Nanobody variants against thioredoxin domain-containing protein 17

The target is thioredoxin domain-containing protein 17 from Lymnaeoidea, possibly a single domain of it.

Target sequence: MNMVRTISVHGYEALTKALSGIQGSVYILFSGSQDEYGVSWCPDCVKAEPVINKNLEKAPSDATFIHCHVGDRNYWKKQDNEFRKDPKFLVKCVPTLLKFGSPQRLEEEQLFKDDLIQMMFEED

Starting nanobody, numbered sequentially rather than by an antibody scheme: EVQLVESGGGVVQPGGSLRLSCVASRIISLSSWMAWYRQTPGNQRDWLATISSRGRTVYADSVKGRFTVSRDNAKNTVYLQMNSLRPEDTALYYCRDMDYSYWGQGTLVTVSS

Here is the predicted structure of the unmutated complex.
Amino acid sequence: MNMVRTISVHGYEALTKALSGIQGSVYILFSGSQDEYGVSWCPDCVKAEPVINKNLEKAPSDATFIHCHVGDRNYWKKQDNEFRKDPKFLVKCVPTLLKFGSPQRLEEEQLFKDDLIQMMFEED
Amino acid sequence: EVQLVESGGGVVQPGGSLRLSCVASRIISLSSWMAWYRQTPGNQRDWLATISSRGRTVYADSVKGRFTVSRDNAKNTVYLQMNSLRPEDTALYYCRDMDYSYWGQGTLVTVSS
């Protein structure tokens, strides 16, 4: 059983700090943050998360999976927020799963498809 | 700059077939994954199929078994073979460079008797 290292970060600063110390392949899921009841404001993120988690074992054995909670909905709606502006990420929507350092990404309803997620984890 | 140009749309009867083409400019030779989408009026674009640089394919359930995506990298072209067309397949069809989110202008497919 492949046991991919998983990390959860909250906000842009935490993400950039986490990235500075990681070796191997890095995959980042960008999701809307959870409210006080533990529920994300992003319904598609809620739907995508179990599908992604189910497929983590397909990722390379040296991979790190980072679940990045981007912030509340008001922050996310600002078109000049850090995740949208940073050329390393250029996140346009949530959920987004990207392979860090590569242009490849899956967005929104694509993250409901096991086969697409598996393809991203298995293709170099 | 990347330009994607779809072609091959038209009017076809239910049960018929069409082959769509998406020609990419030579500048986008770095693109690795390509996809097809379609859009009906008043709705967002629906993802249909993706093909990786190695030719691995994934399909939406609504078109699996009826549509086949393929690519010819020497011609910078991606194809969508659509068989057993139904009236609900009527839409504007787009190709997309999945790596950098470039879109074509679309080609219209109308399925009606």
């Amino acid at each position: 059983m492949n046991m991919v290292r998983t990390i959860s970060v909250h906000g842009y600063e935490a993400l950039t700090k986490a990235l500075s110390g990681i070796q191997g392949s890095v995959y980042i899921l960008f999701s809307g943050s959870q409210d006080e009841y533990g529920v994300s404001w992003c319904p598609d993120c809620v739907k995508a998360e179990p599908v992604i988690n189910k497929n983590l074992e397909k990722a390379p054995s040296d991979a790190t999976f980072i679940h990045c909670h981007v912030g509340d909905r008001n922050y996310w709606k600002k078109q000049d927020n850090e995740f949208r502006k940073d050329p390393k990420f250029l996140v346009k929507c949530v959920p987004t799963l990207l392979k860090f350092g590569s242009p490849q990404r899956l967005e929104e309803e694509q993250l409901f498809k096991d086969d697409l997620i598996q393809m991203m984890f298995e293709e170099d | 700059e990347v330009q994607l140009v779809e072609s091959g749309g038209g009017v076809v009867q239910p049960g018929g077939s069409l082959r769509l083409s998406c020609v990419a400019s030579r500048i986008i030779s770095l693109s690795s994954w390509m996809a097809w989408y379609r859009q009906t009026p008043g709705n967002q674009r629906d993802w249909l199929a993706t093909i990786s640089s190695r030719g691995r394919t994934v399909y939406a359930d609504s078109v699996k078994g009826r549509f086949t995506v393929s690519r010819d990298n020497a011609k910078n072209t991606v194809y969508l073979q659509m068989n057993s067309l139904r009236p609900e397949d009527t839409a504007l069809y787009y190709c997309r460079d999945m790596d950098y989110s470039y879109w074509g202008q679309g080609t219209l497919v109308t399925v009606s008797s």

All structures and binding effects described here are predicted by computation, and none has been measured.

1. T50H/M98W/D99M is predicted to be harmful relative to the template, the best design so far, which here is the starting nanobody. In the template, CDR2 Thr50 rests against the target's helical Leu116. In CDR3, Asp99 lies on target Pro103, and Met98 grazes target Pro103, Arg105 and Gln110. The larger rings may crowd these sites, but the variant has no reliable pose to show this.

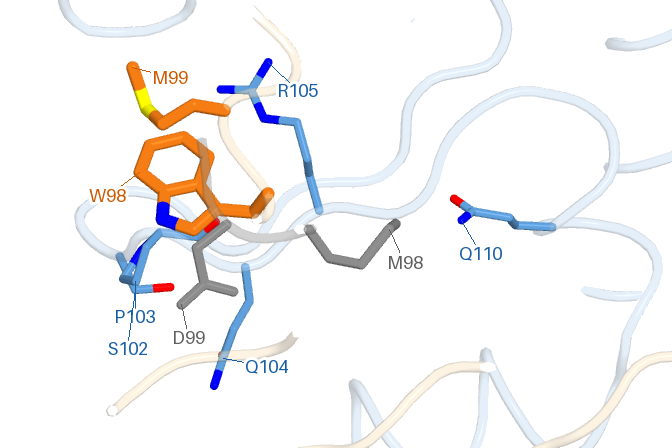
M98W and D99M near target Pro103, Arg105 and Gln110, with old side chains in gray, new ones in orange and target residues in blue. Only one of the repeated predictions is pictured each time, with dashes for its possible hydrogen bonds; the text goes by what most predictions agree on, which may be fewer bonds.

2. R54T/V58H/Y100F comes out far behind in the prediction. CDR2 Arg54 forms salt bridges with the target's acidic tail, Glu123 and Asp124, while Val58 sits on the target helix at Asp115, Leu116 and Met119. CDR3 Tyr100 only brushes target Pro103. No dependable pose emerges, plausibly because threonine removes a complementary charge and histidine puts a polar ring on a largely nonpolar patch.

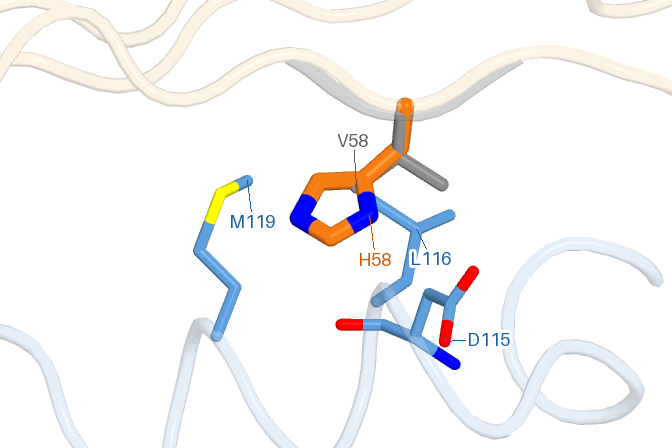
V58H, overlaid on the template's pose, with target Asp115, Leu116 and Met119.

3. R54K/R56T is predicted to be harmful. The template's Arg56, also in CDR2, lies across target Met119 and pairs with target Glu122. Threonine has neither that reach nor that charge. Lysine keeps the charge at position 54 but lacks arginine's broad hydrogen-bonding group. The variant's placement is uncertain, and either edit could be responsible.

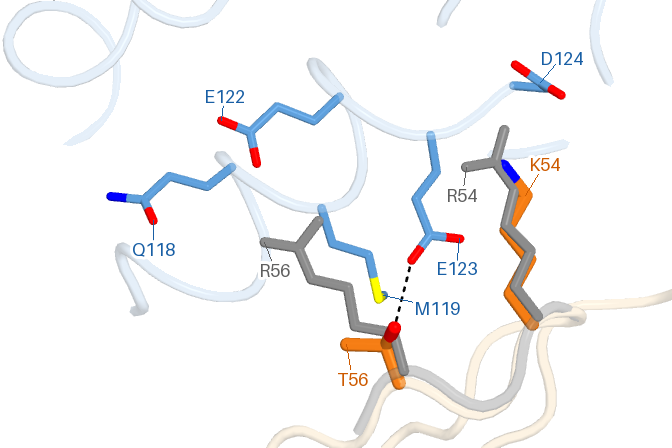
R56T and R54K beside target Met119, Glu122, Glu123 and Asp124.

4. T50W/Y100W falls well behind the template in the prediction and cannot be placed with confidence. Tryptophan is much larger than the binder's Thr50 and may not fit against target Leu116. Binder Tyr100 has so little contact with the target that the effect of enlarging it is hard to judge.

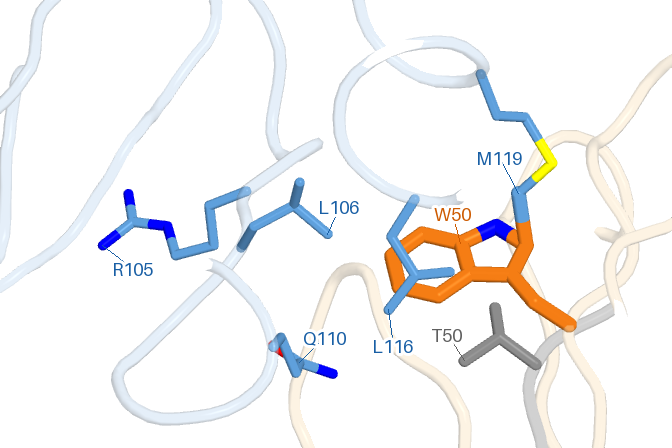
T50W among target Arg105, Leu106, Gln110, Leu116 and Met119.

5. S29F/L30S/S52T comes out behind in the prediction, with an uncertain pose. CDR1 Ser29 and Leu30 have no consistent contact with the target, so any effect there could act through loop shape. CDR2 Ser52 touches target Met119 and hydrogen-bonds to target Glu123. Threonine keeps the hydroxyl, and the contacts offer no clear explanation for the loss.

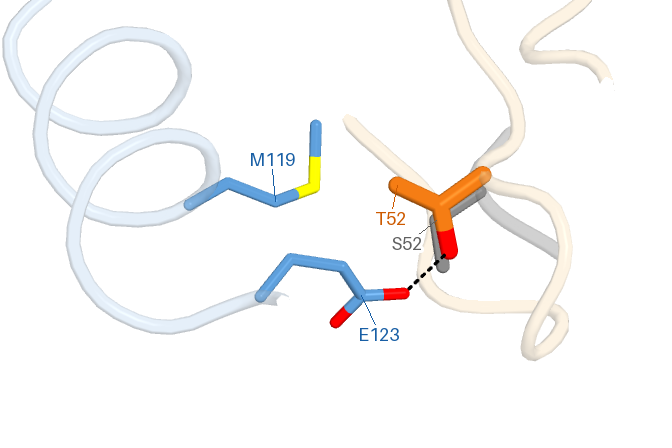
S52T next to target Met119 and Glu123.

6. R54N/V58N/D99E is predicted to be very harmful. Asparagine cannot reproduce binder Arg54's salt bridges to the target's tail, and at position 58 it offers an amide where valine covers target Leu116 and Met119. Glutamate lengthens the acidic side chain beside target Pro103. With no trustworthy pose, lost charge pairing and poorer packing are only candidate causes.

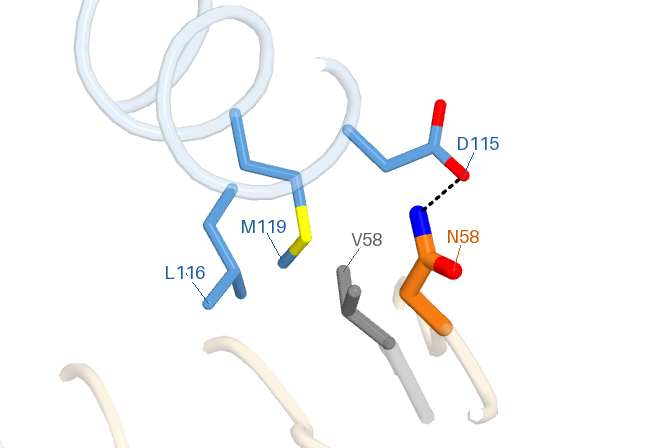
V58N with target Asp115, Leu116 and Met119.

7. For S32R/V58R, the prediction is a large setback, without a settled pose. CDR1 Ser32 makes no regular contact in the template. An arginine at binder position 58 could in principle pair with target Asp115, but it displaces valine's compact contact with Leu116 and Met119. Histidine, asparagine and arginine here all appear in strongly disfavored variants, suggesting a nonpolar preference, although each comes with other edits.

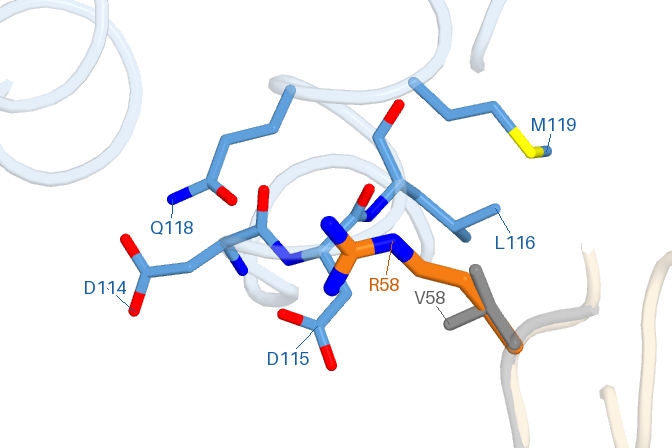
V58R, overlaid on the template's pose, near target Asp115, Leu116 and Met119.

8. S32N/R56L comes out far behind in the prediction and has no well-defined pose. Leucine could still cover target Met119, but it cannot form binder Arg56's salt bridge with Glu122. As with threonine in variant 3, the lost charge may matter, although an indirect effect of binder Asn32 cannot be excluded.

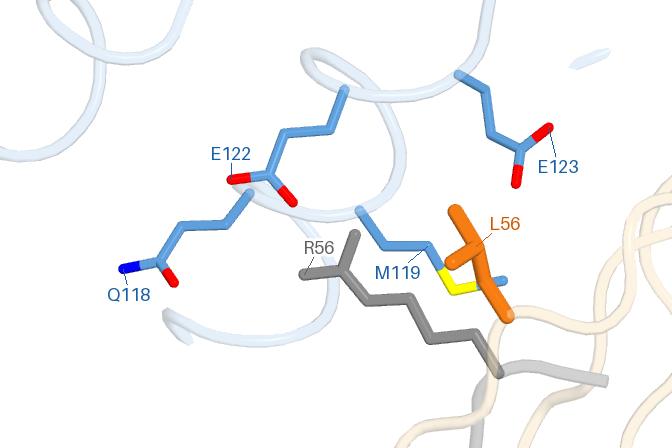
R56L near target Gln118, Met119, Glu122 and Glu123.

9. S32G/S52Y/S101E is predicted to be strongly harmful. Tyrosine puts a large ring where binder Ser52 fits against target Met119 and Glu123. Glycine may loosen CDR1, and glutamate adds charge at CDR3 position 101, which only skims target Lys92. The pose is too uncertain to separate these effects.

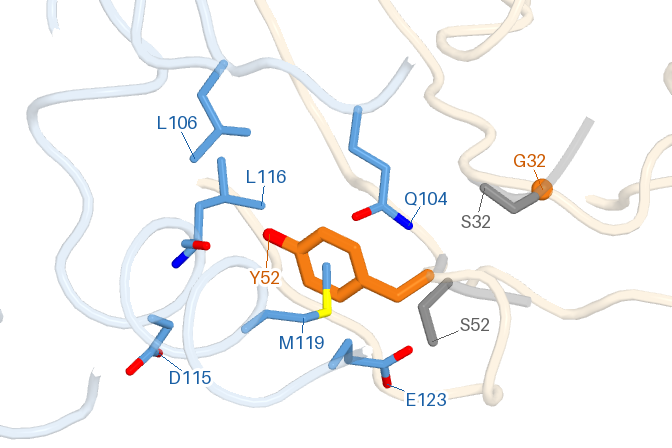
S52Y and S32G, overlaid on the template's pose, with target Gln104, Leu106, Met119 and Glu123.

10. M98E/D99N is predicted to be helpful. Binder Glu98 hydrogen-bonds to target Gln110, which methionine only grazed, and Asn99 keeps the contact with target Pro103. Framework Trp47 gains packing and a backbone hydrogen bond with target Glu109, although framework Asp46 now lies near that same acid, a possible repulsion. A polar partner for Gln110 may explain the net gain. This variant becomes the template.

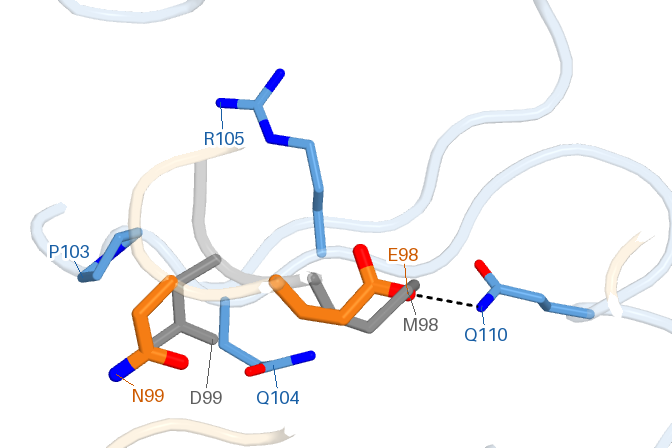
D99N and M98E beside target Pro103, Gln104, Arg105 and Gln110.

11. W33Y/R54F ends up far behind the new template in the prediction, with no credible pose. CDR1 Trp33 lies on target Gln104, Met119 and Met120, and tyrosine would bring a hydroxyl toward this mostly nonpolar surface. Phenylalanine at binder position 54 removes the remaining salt bridge with target Asp124. Either change could account for the result.

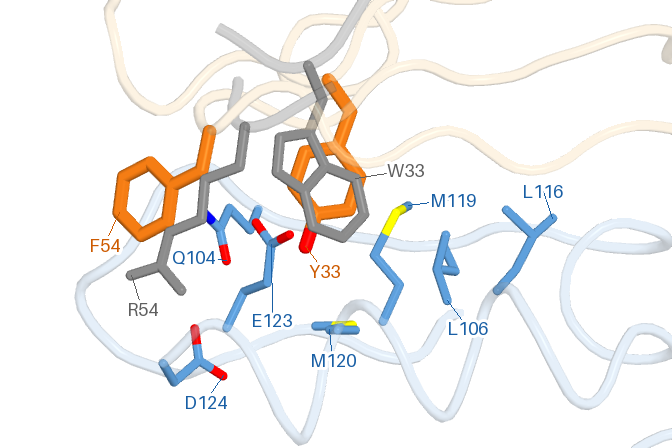
W33Y and R54F with target Gln104, Met119, Met120, Glu123 and Asp124.

12. S53T/E98N/S101G comes out ahead in the prediction. Binder Asn98 keeps the hydrogen bond to target Gln110 and adds one to the backbone of Arg105, in a target strand. Its amide can both donate and accept hydrogen bonds, which may suit this site better than a carboxylate. CDR2 Thr53 loses serine's faint contact with target Glu123, and Gly101 remains marginal to target Lys92. Elsewhere, binder Trp33 reaches target Leu106, while Tyr100 packs against target Pro103 and makes a backbone hydrogen bond with Lys92. All three edits enter the template.

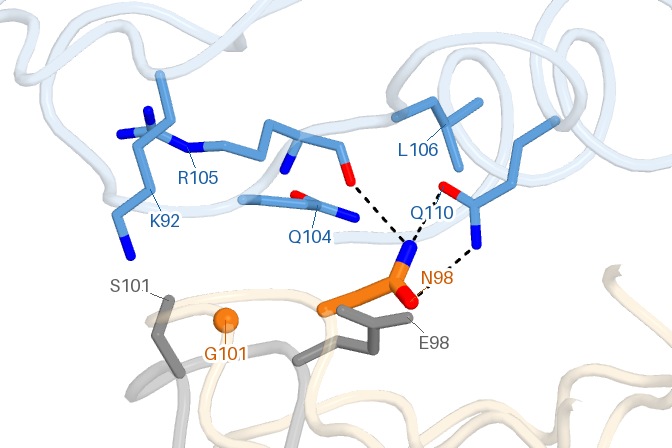
E98N and S101G near target Lys92, Arg105 and Gln110.

13. S52Y/T53G/N98M is predicted to be very harmful and yields no reliable pose. Methionine at binder position 98 cannot make asparagine's hydrogen bonds to target Arg105 and Gln110. Tyrosine again replaces the small Ser52 beside target Met119 and Glu123, and may be too bulky there. Glycine removes a side chain with no regular contact but could make CDR2 more flexible.

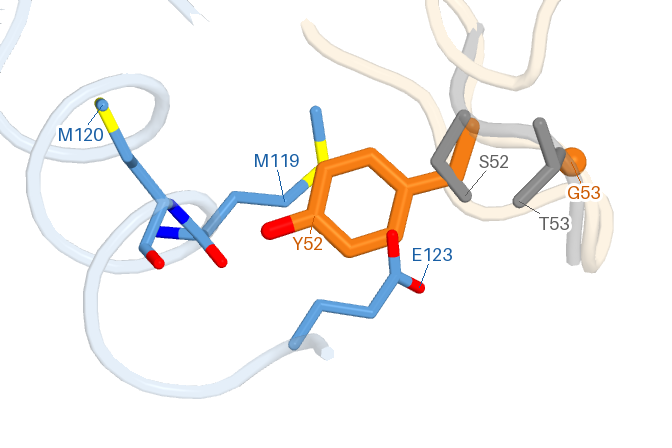
S52Y and T53G, overlaid on the template's pose, with target Met119, Met120 and Glu123.

14. With T50K/S52G/Y100R, the prediction drops far below the template and the pose is unresolved. Lysine places a charge where binder Thr50 meets target Leu116, and glycine gives up Ser52's hydrogen bond to target Glu123. Arginine replaces the ring of Tyr100 on target Pro103 and brings positive charge near target Lys92. The new charges are plausible liabilities, but neither is tested alone.

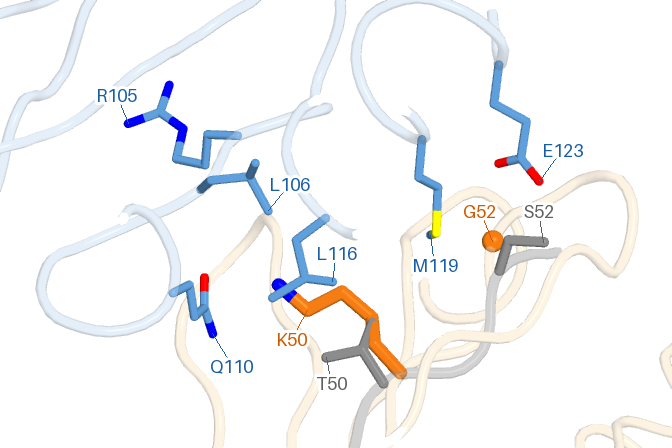
T50K and S52G near target Gln110, Leu116, Met119 and Glu123.

15. S52N/T57A is predicted to be helpful. Binder Asn52 stays against target Met119 but lacks serine's hydrogen bond to Glu123, so that bond appears dispensable. CDR2 position 57 has no consistent contact before or after. Binder Trp33 gains packing against target Glu123, and Thr50 gains a hydrogen bond to target Gln110, suggesting an indirect benefit from a small adjustment in fit. The template takes both edits.

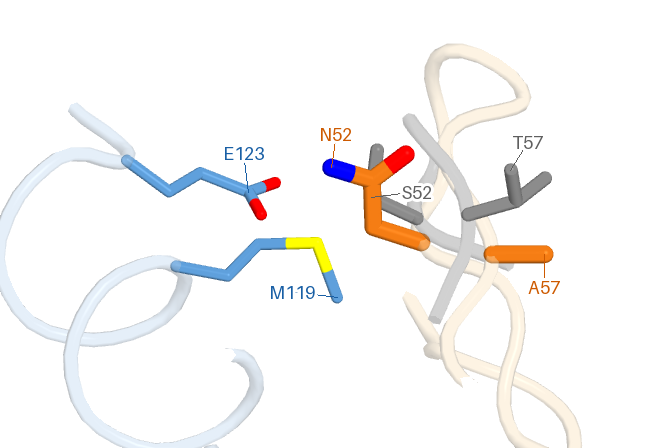
S52N and T57A with target Met119 and Glu123.

16. N52R/N99A comes out behind in the prediction. Binder Arg52 keeps the contact with target Met119, forms salt bridges with Glu122 and Asp124, and hydrogen-bonds to the backbone of Glu122 and Glu123. Ala99 still touches target Pro103. Framework Tyr37 and Lys64 gain bonds to target Gln110 and Asp115, respectively, and binder Thr50 reaches Met119. However, binder Trp33 loses its packing on Glu123, Trp47 its backbone bond with Glu109, and Thr50 its bond to Gln110. Pairing with the exposed tail may not repay these losses, and removing the Asn99 amide may also cost something. The template is unchanged.

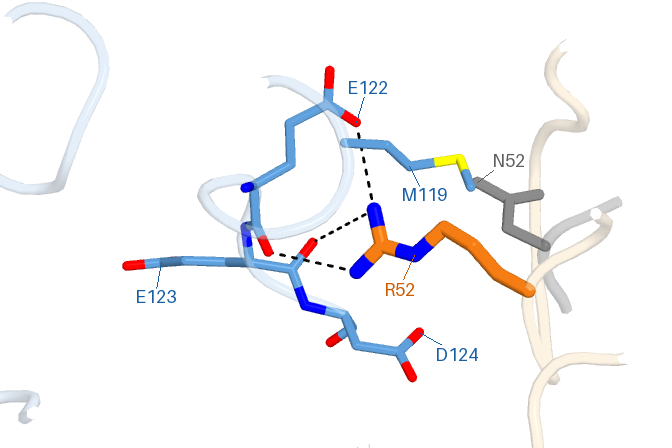
N52R beside target Met119, Glu122, Glu123 and Asp124.

17. W33F/N52G/Y59N is predicted to be helpful. Binder Phe33 keeps tryptophan's contacts with target Leu106, Met119, Met120 and Glu123, exchanging Leu116 for Gln104. Gly52 only brushes the target, and CDR2 Asn59 loses tyrosine's backbone hydrogen bond with target Lys113. Binder Thr53 gains a backbone hydrogen bond with Glu123, Tyr37 bonds to Gln110, and Ser31 meets Pro103 as Tyr100 leaves it. The smaller side chains may let the loops settle more closely. Gly52 is evidently tolerated here, which points toward the other edits, or the different context, in variant 14. These edits are retained.

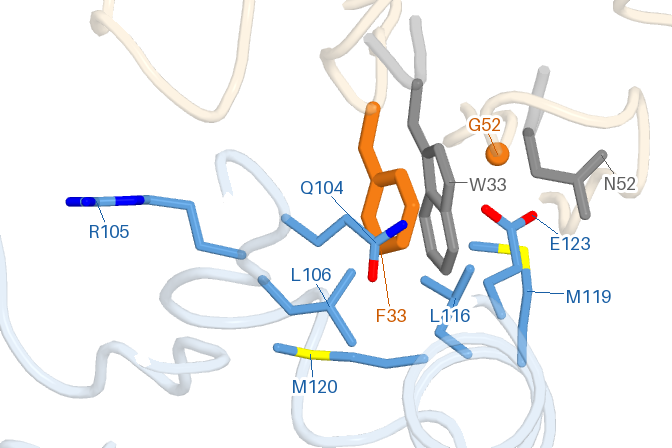
W33F and N52G among target Gln104, Leu106, Met119, Met120 and Glu123.

Variant 17 is the best design overall, with a confidently modelled interface and a prediction far ahead of the starting nanobody's. It carries W33F/S52G/S53T/T57A/Y59N/M98N/D99N/S101G.

Final sequence: EVQLVESGGGVVQPGGSLRLSCVASRIISLSSFMAWYRQTPGNQRDWLATIGTRGRAVNADSVKGRFTVSRDNAKNTVYLQMNSLRPEDTALYYCRDNNYGYWGQGTLVTVSS

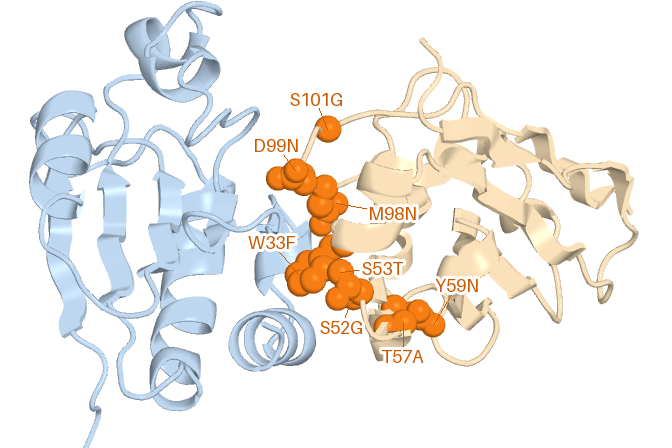
The final complex, with the target in pale blue, the binder in pale orange and side chains that differ from the start as orange spheres.

The predictions favor a binder that covers the target's nonpolar patch of Leu106, Leu116, Met119 and Met120. A nonpolar aromatic ring at binder position 33 does this together with Trp47, a small Thr50 and a compact Val58. Beside the patch, they favor hydrogen-bonding partners for target Gln110, supplied by binder Tyr37, Thr50 and Asn98, the last also binding the backbone of target Arg105. Binder Ser31 and Asn99 rest on target Pro103, while Thr53 and the Tyr100 backbone bond to target Glu123 and Lys92, respectively.

Complementary charges complete the modelled interface: binder Arg56 with target Glu122, Asp61 with Lys113, and Arg96 with Glu107. Every variant replacing binder Arg54 or Arg56 is predicted to be worse, although Arg54 is not among the final contacts. The predictions also argue against bulky or charged residues at binder position 50, polar ones at 58, and long or bulky ones at 52, where asparagine and glycine are accepted. Because every variant combines edits, these preferences are inferences rather than isolated effects.